# Mutating a minibinder against a bacterial PsbP C-terminal domain-containing protein

The target was a bacterial PsbP C-terminal domain-containing protein.

Target sequence: MVTLSAASAAMAQGWRTYSAPDYGFSMLVPDDTKITTKEFGSGWGGLVGDSDGVRVIGIAKLGAPEEAREIEAFGVDVTGIPAGRWTQIDSGSGQGWSWYRTVRAQDGGRLVFGGYGVGKRGSYLLILITTPEVFNAYRPDFDKWYNSIRLN

Starting binder: SEIYKKLSPRSQIAAFVLGYTEEEARELLEFEERNGGSPAGSDSPLSPETIEFIRRQDEERRRRERQ

Folding the sequences together gives this model.
């Protein structure tokens, strides 16, 4: 029957722009993504988005740039995945990033993919948590999400 | 009664991302106070002990939800 076709159509059809103007970034997310945000003072902001077996986590610290090690520590704090299991798979600049690192991490059945770095307003970590199976099945969608991130 | 606001900024973020209840946040606060943490106003990275405490709380929640 056509269950896989229906799931593929749903993933392919609905994306919307999520903007966080107070923190200076935007990204595409699937239409059904439920996003919750919170401010923690001293320039800290947090974001959790949930859609179809994928959790997106955003952490921003407005102000003076943090060092790469400190920004990665945001991810260690919220995932519990030790720094030694984080792998840099790319780096660069552009789309508002002064610099970014693209990263993966894996611990048990969880896979983390995303990036962190610095823009003109502060330091950012934007990652997703999923499983290796979901990641492999929907890789183009995760690339689309990641490549849509803009720091303003 | 805003227990989570007494946590350090990094602990507050972890509690938010992990969906902590008030009880879980209170347990984390008590842990930080016992272990000499600087909860309010500190931007320091979480200690390995605090990270492990958070990981154990998350595992316990997942165990309870499976039952």
């Amino acid at each position: 029957m056509v269950t896989l076709s229906a799931a593929s159509a749903a993933m392919a059809q609905g994306w919307r722009t999520y903007s966080a103007p107070d923190y200076g970034f935007s990204m595409l997310v699937p239409d059904d993504t439920k996003i919750t945000t919170k401010e923690f003072g001293s320039g800290w902001g947090g974001l959790v988005g949930d859609s179809d077996g994928v959790r997106v986590i955003g952490i921003a610290k407005l102000g003076a740039p943090e060092e790469a090690r400190e920004i990665e520590a945001f991810g260690v704090d919220v995932t519990g995945i030790p720094a030694g299991r984080w792998t840099q798979i790319d780096s660069g600049s552009g789309q508002g990033w002064s610099w970014y690192r693209t990263v993966r991490a894996q611990d048990g059945g969880r896979l983390v993919f995303g990036g962190y770095g610095v823009g003109k307003r502060g330091s950012y970590l934007l990652i997703l948590i999923t499983t290796p199976e979901v990641f492999n099945a929907y890789r183009p969608d995760f690339d689309k999400w990641y490549n849509s991130i803009r720091l303003n | 009664s805003e227990i989570y606001k007494k946590l350090s900024p990094r602990s507050q973020i972890a509690a938010f991302v992990l969906g902590y209840t008030e009880e879980e946040a209170r347990e984390l606060l008590e842990f930080e106070e016992r272990n000499g943490g600087s909860p309010a106003g500190s931007d320091s990275p979480l200690s390995p002990e605090t990270i492990e405490f958070i990981r154990r709380q998350d595992e316990e929640r997942r165990r309870r939800e499976r039952q």

Every structure and binding outcome here came from prediction rather than measurement.

## Design 1: L18K, D43I, R55Y

With L18K, D43I and R55Y, predicted binding weakened relative to the starting binder. Originally, binder D43 hydrogen-bonded to target W44 and formed a salt bridge with K61, binder R55 lay against target G80, and L18 grazed target V78. The mutant could not be placed reliably. Losing the aspartate's polar contacts may have hurt, but no mutation was tested alone.

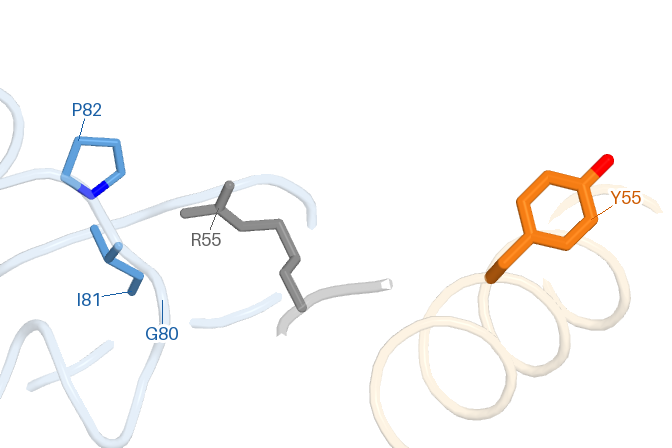
R55Y overlaid on the earlier pose near target G80, I81 and P82, with the old side chain gray, the new one orange and target residues blue. Here and below, any dashes link polar atoms that lie close in one sampled model; the text goes by what most predictions agree on, which may be fewer bonds.

## Design 2: F16V

F16V was expected to weaken the complex greatly. On binder helix 2, F16 covered a strand surface formed by target T36, T37, K38, F40, G46, L47 and V48. No dependable binding mode emerged with valine, which was probably too small to span this patch.

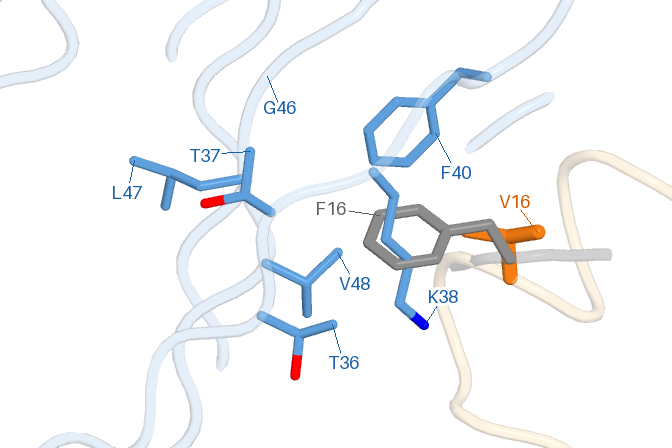
F16V among target T36, T37, K38, F40, G46, L47 and V48.

## Design 3: V17I, I51V, D58G

The model said V17I, I51V and D58G strengthened the interface, making this the running best. I17 kept the valine's packing against target V48, I57 and V78, though not its backbone hydrogen bond to target R55. On helix 4, V51 settled against target V76, which I51 had only brushed, while position 58 had no lasting contact either way. Isoleucine's extra carbon may have filled the hydrophobic site better, but its contribution was not isolated.

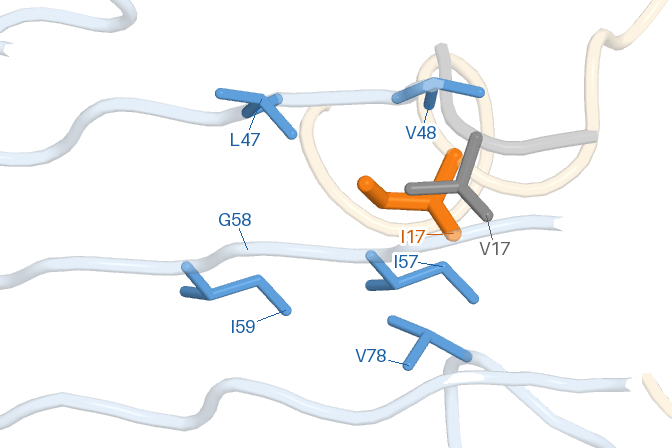
V17I beside target V48, I57, I59 and V78.

## Design 4: R62Q

Under the R62Q variant, interaction with the target was predicted to be essentially unaffected, and the mutation was not kept. R62 on binder helix 4 had sat near the similarly charged target R110, whereas glutamine made no persistent contact. Removing that repulsion was apparently not enough to help.

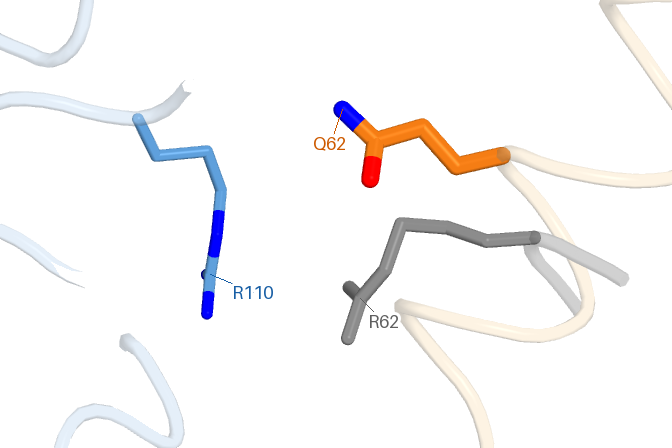
R62Q near target R110.

## Design 5: F16R

Introducing F16R into the binder sharply decreased its predicted affinity. The ring that had rested against target F40, L47, V48 and their neighbours was gone, and the complex could not be modelled with confidence. Arginine is long but charged and flexible, so length alone seemed no substitute for a flat, nonpolar face.

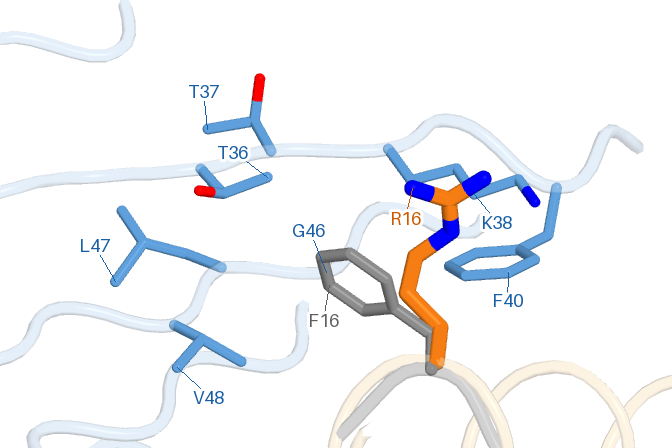
F16R overlaid on the earlier pose, near target K38, F40, L47 and V48.

## Design 6: E59D, R62F, R66Q

For the E59D, R62F and R66Q variant, computed affinity rose, and it became the running best. D59 formed a salt bridge with target R110 that E59 had not made, and F62 replaced an arginine near that same positive charge with packing against target G109 and T131. Position 66 stayed out of steady contact. Since R62Q had changed little, the new contacts were a likelier explanation than charge removal at 62 alone.

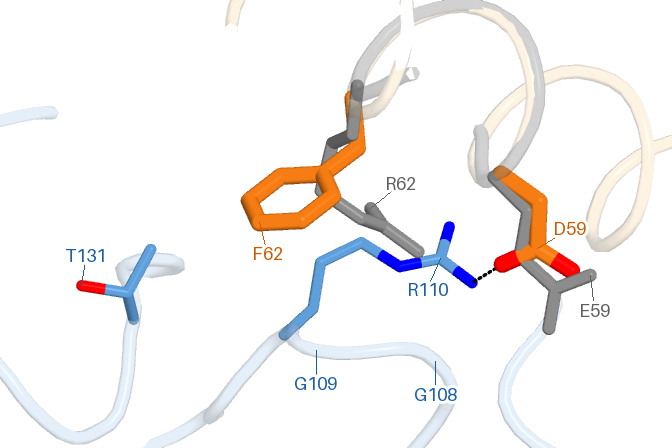
R62F and E59D near target G109, R110 and T131, with the old binder overlaid on the new pose.

## Design 7: R10L, L18Q, I54A

With R10L, L18Q and I54A, modelled binding weakened severely. In the running best, binder R10 lay against target F74 and paired with D77, L18 touched target T79, and I54 met target G80. The mutant had no trustworthy pose. Leucine could not keep the salt bridge and the other mutations reduced hydrophobic surface, so any of them could have contributed.

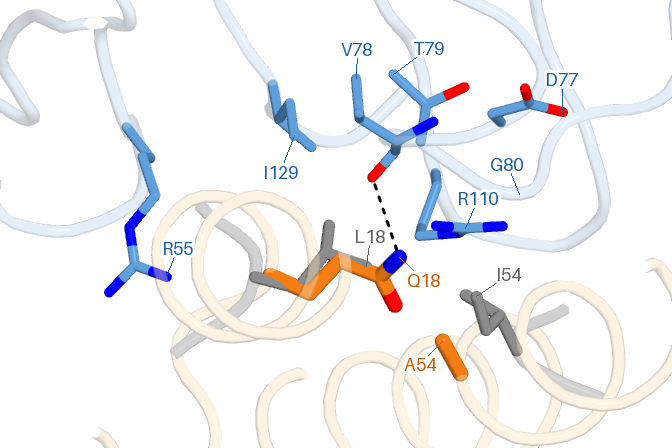
L18Q and I54A with target V78, T79, G80 and nearby residues.

## Design 8: I17V, Q57L, D59E

Together, I17V, Q57L and D59E were expected to weaken the complex. V17 still reached target V48, I57 and I59 but lost the backbone hydrogen bond to target R55. E59 only skimmed target R110 instead of forming a salt bridge, and position 57 remained uninvolved. Two of these mutations reversed earlier ones, supporting I17, D59 or both without separating them.

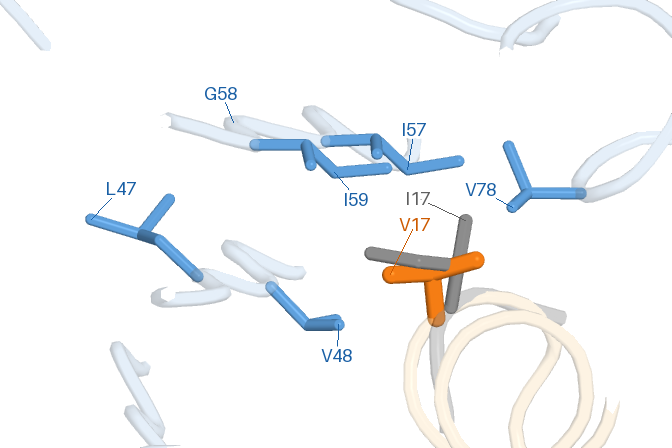
I17V beside target V48, I57 and I59.

## Design 9: I17N, P45V, L46K

The model said I17N, P45V and L46K weakened the interface greatly. I17 had nestled against target V48, I57 and I59. In the binder loop, L46 had held target D77 through packing and a backbone hydrogen bond, with P45 just within reach. The new placement was uncertain, but putting polar asparagine in a hydrophobic site was a plausible cost.

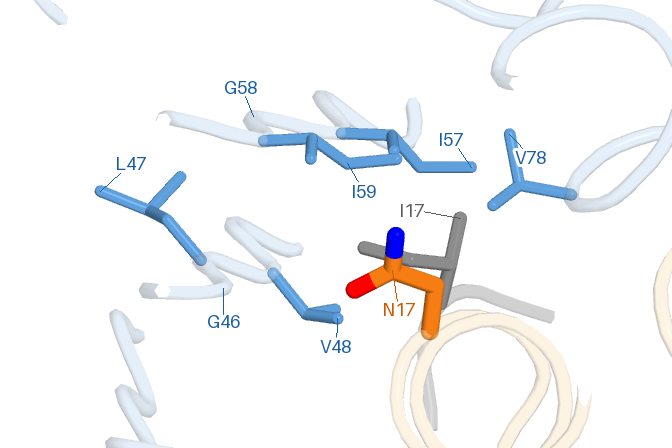
I17N among target V48, I57, I59 and V78.

## Design 10: E27R

Under the E27R variant, interaction with the target was predicted to be disfavoured. Neither side chain at this helix 3 position steadily touched the target. Elsewhere, binder I13 lost contact with target V78, and L18 with target T79. The effect may have been indirect, as no local contact explained it.

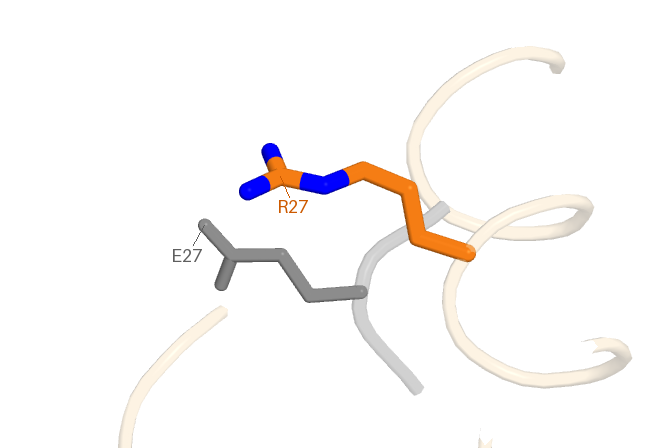
E27R, with no target residue close enough to draw.

## Design 11: I17F

Introducing I17F greatly decreased the binder's computed affinity. F17 retained the isoleucine's contacts and also reached target F40, G46 and V78. However, binder I13 came away from target V78, and I54 from target G80. The ring may have been too bulky, gaining contacts at the expense of the overall fit.

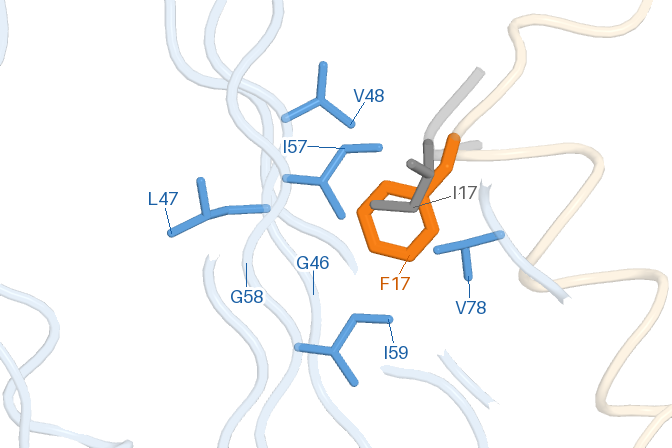
I17F among target G46, V48, I57, I59 and V78.

## Design 12: R10K, L18V, P45H

For the R10K, L18V and P45H variant, predicted affinity fell relative to the running best. K10 stayed against target F74 but lost the salt bridge to D77, and V18 no longer met target T79. H45 gained a hydrogen bond to target E70 and packing against A73, while binder L46 lost its backbone bond to D77. The gains apparently did not make up for the losses.

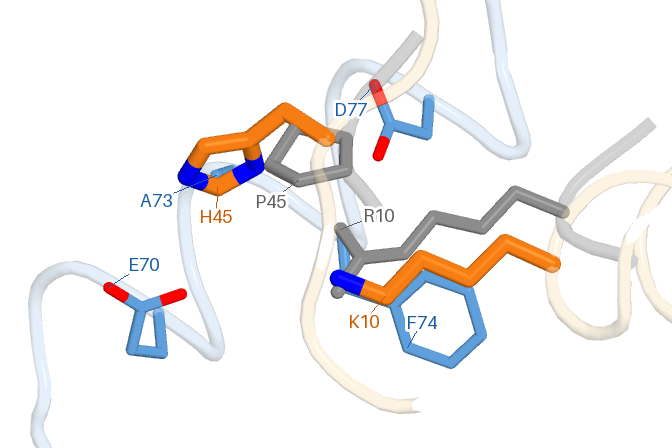
R10K and P45H near target E70, A73, F74 and D77.

## Design 13: I13L, F16W, L46N

With I13L, F16W and L46N, predicted binding weakened. W16 covered the same target patch as F16. L13 kept target F40 and F74 but exchanged V78 for W44, G45 and I59, while N46 hydrogen-bonded to target D77 without the leucine's packing. Binder I17 also lost its backbone bond to target R55. An aromatic ring at 16 seemed better tolerated than valine or arginine, though the decline could not be assigned to one mutation.

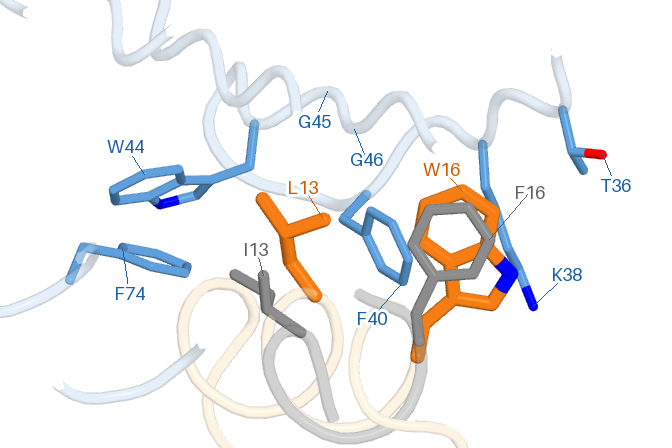
F16W and I13L near target K38, F40, W44 and F74.

## Design 14: Y20L

Y20L was expected to strengthen the complex and was carried into the running best. This loop position had no lasting target contact before or after. Elsewhere, binder I13 gained target I59 and F62 gained target T130, while L18 lost target T79. The smaller residue may have let the binder settle differently, but the contacts offered no direct explanation.

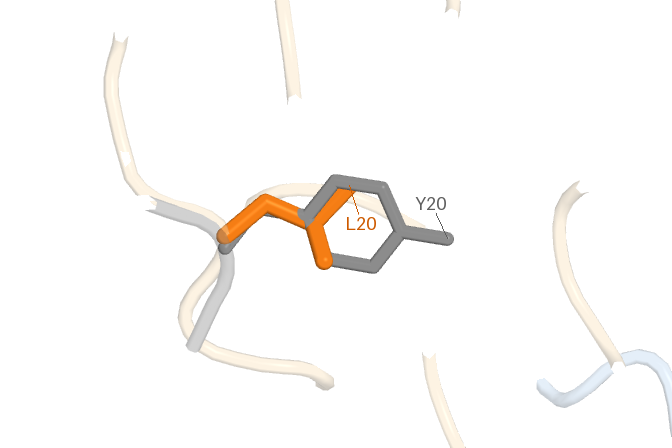
Y20L, with no target residue within drawing range.

## Design 15: R61S

The model said R61S strengthened the interface, so this became the running best. Binder R61 had been close to target R55, and serine removed that like-charge pairing without making a steady contact itself. Binder L18 also regained target T79, although Q66 lost target T131 and E65 approached the similarly charged target D50. Relief of repulsion at 61 was a reasonable explanation.

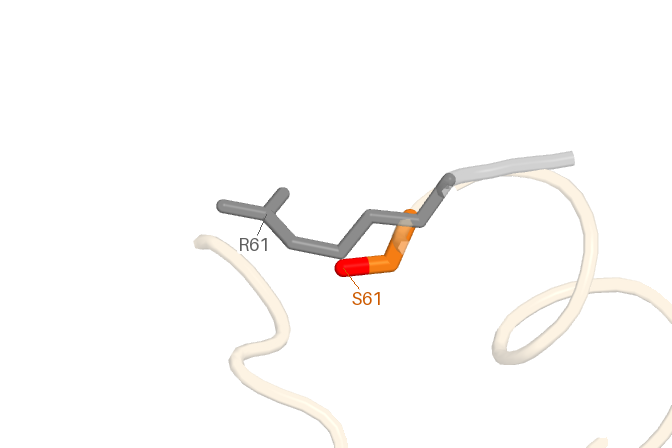
R61S, with no target residue near enough to show.

## Design 16: P9T

Under the P9T variant, interaction with the target was predicted to be strongly disfavoured. T9 touched target W44, whereas proline had made no stable contact. Yet binder I17 lost target V48, and L18 lost both target T79 and a backbone hydrogen bond to target R55. Proline may have helped set the geometry of helix 2.

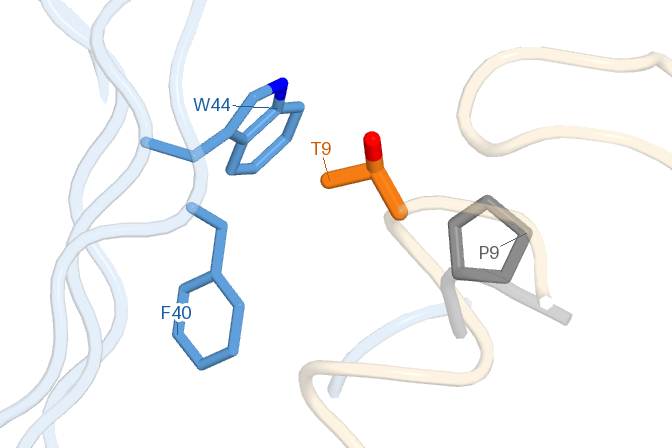
P9T near target F40 and W44.

## Design 17: E27R, F31H, A40P

Introducing E27R, F31H and A40P decreased modelled affinity by a large margin. None of these binder positions consistently touched the target in either design, and the loss of L18's contact with target T79 explained little. E27R had already been unfavourable alone, and the other mutations may have disturbed the binder's fold.

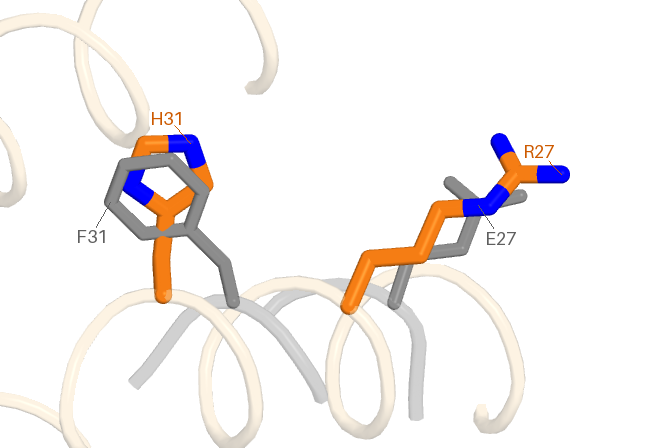
E27R and F31H, with no target residue close enough to draw.

## Design 18: A14M, F16R, G58F

For the A14M, F16R and G58F variant, predicted affinity fell steeply. Binder A14 had sat against target V78, F16 had covered the strand patch, and G58 had grazed target R110. No reliable pose remained. Given its earlier result, F16R could have accounted for the drop, so little was learned about added bulk at 14 or 58.

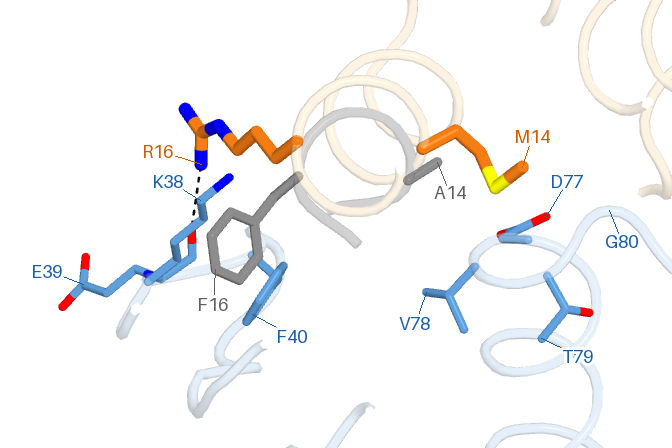
F16R and A14M with target K38, F40, V78 and their neighbours.

## Design 19: R10Q, V51M, F62L

With R10Q, V51M and F62L, computed binding weakened greatly and the pose shifted. Q10 touched target W44 and F74 but lost the D77 salt bridge. M51 only brushed target V76 and G80, where valine had rested against D77 and G80. L62 kept target I129 and T130 and gained G53, but lost R110 and T131. Several anchors changed at once, so their shares remained unclear.

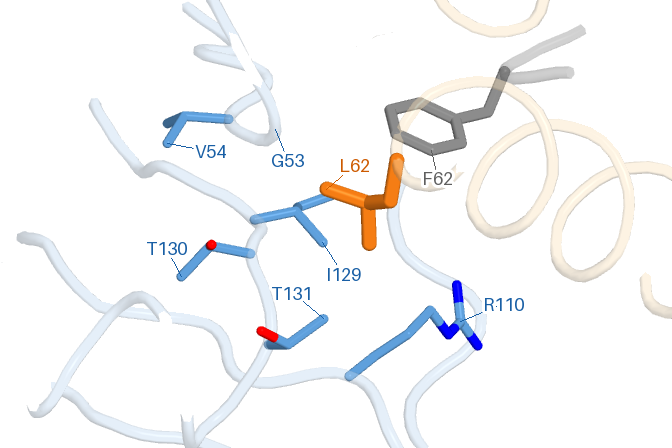
F62L near target G53, R110, I129, T130 and T131, with the old binder overlaid on the new pose.

## The overall best design

Design 15 was the overall best, with predicted binding far better than at the start. It carried V17I, Y20L, I51V, D58G, E59D, R61S, R62F and R66Q.

Final sequence: SEIYKKLSPRSQIAAFILGLTEEEARELLEFEERNGGSPAGSDSPLSPETVEFIRRQGDESFRREQQ

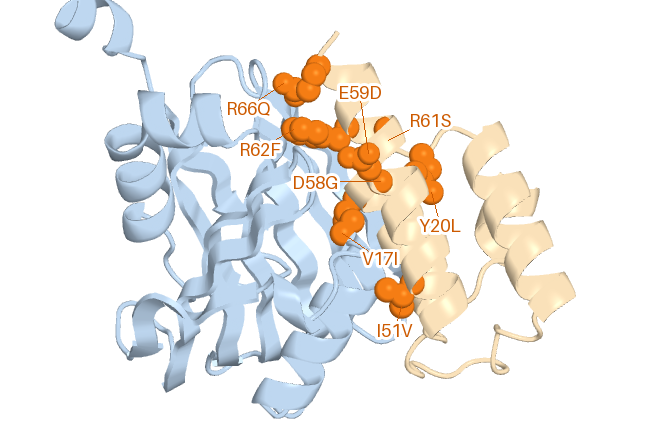
The final complex, with the target pale blue, the binder pale orange and side chains that differ from the start as orange spheres.

## What this target wanted from a binder

The predictions favoured a hydrophobic face on binder helix 2. Its clearest requirements were phenylalanine at 16, spread over the target strands around F40 and V48, and a medium-sized aliphatic residue at 17, with isoleucine against target V48, I57, I59 and V78 in the best design. Binder I13, A14 and L18 extended that face.

Around it, the favoured designs held target D77 with an arginine at 10 and the backbone of L46. On helix 4, the best combined a compact valine at 51, aspartate at 59, a small neutral residue at 61, and phenylalanine at 62 against target R110 and I129 to T131. Apart from S61, support for these surrounding choices came from combined mutations and was less certain.

The predictions argued against valine or arginine at 16, an aromatic ring or probably a polar residue at 17, arginine at 61 near target R55, and combinations that broke the D77 salt bridge. They also favoured P9, L20 and E27, none of which steadily touched the target, and as I17F and P9T showed, extra contacts at one position could accompany a much poorer predicted fit overall.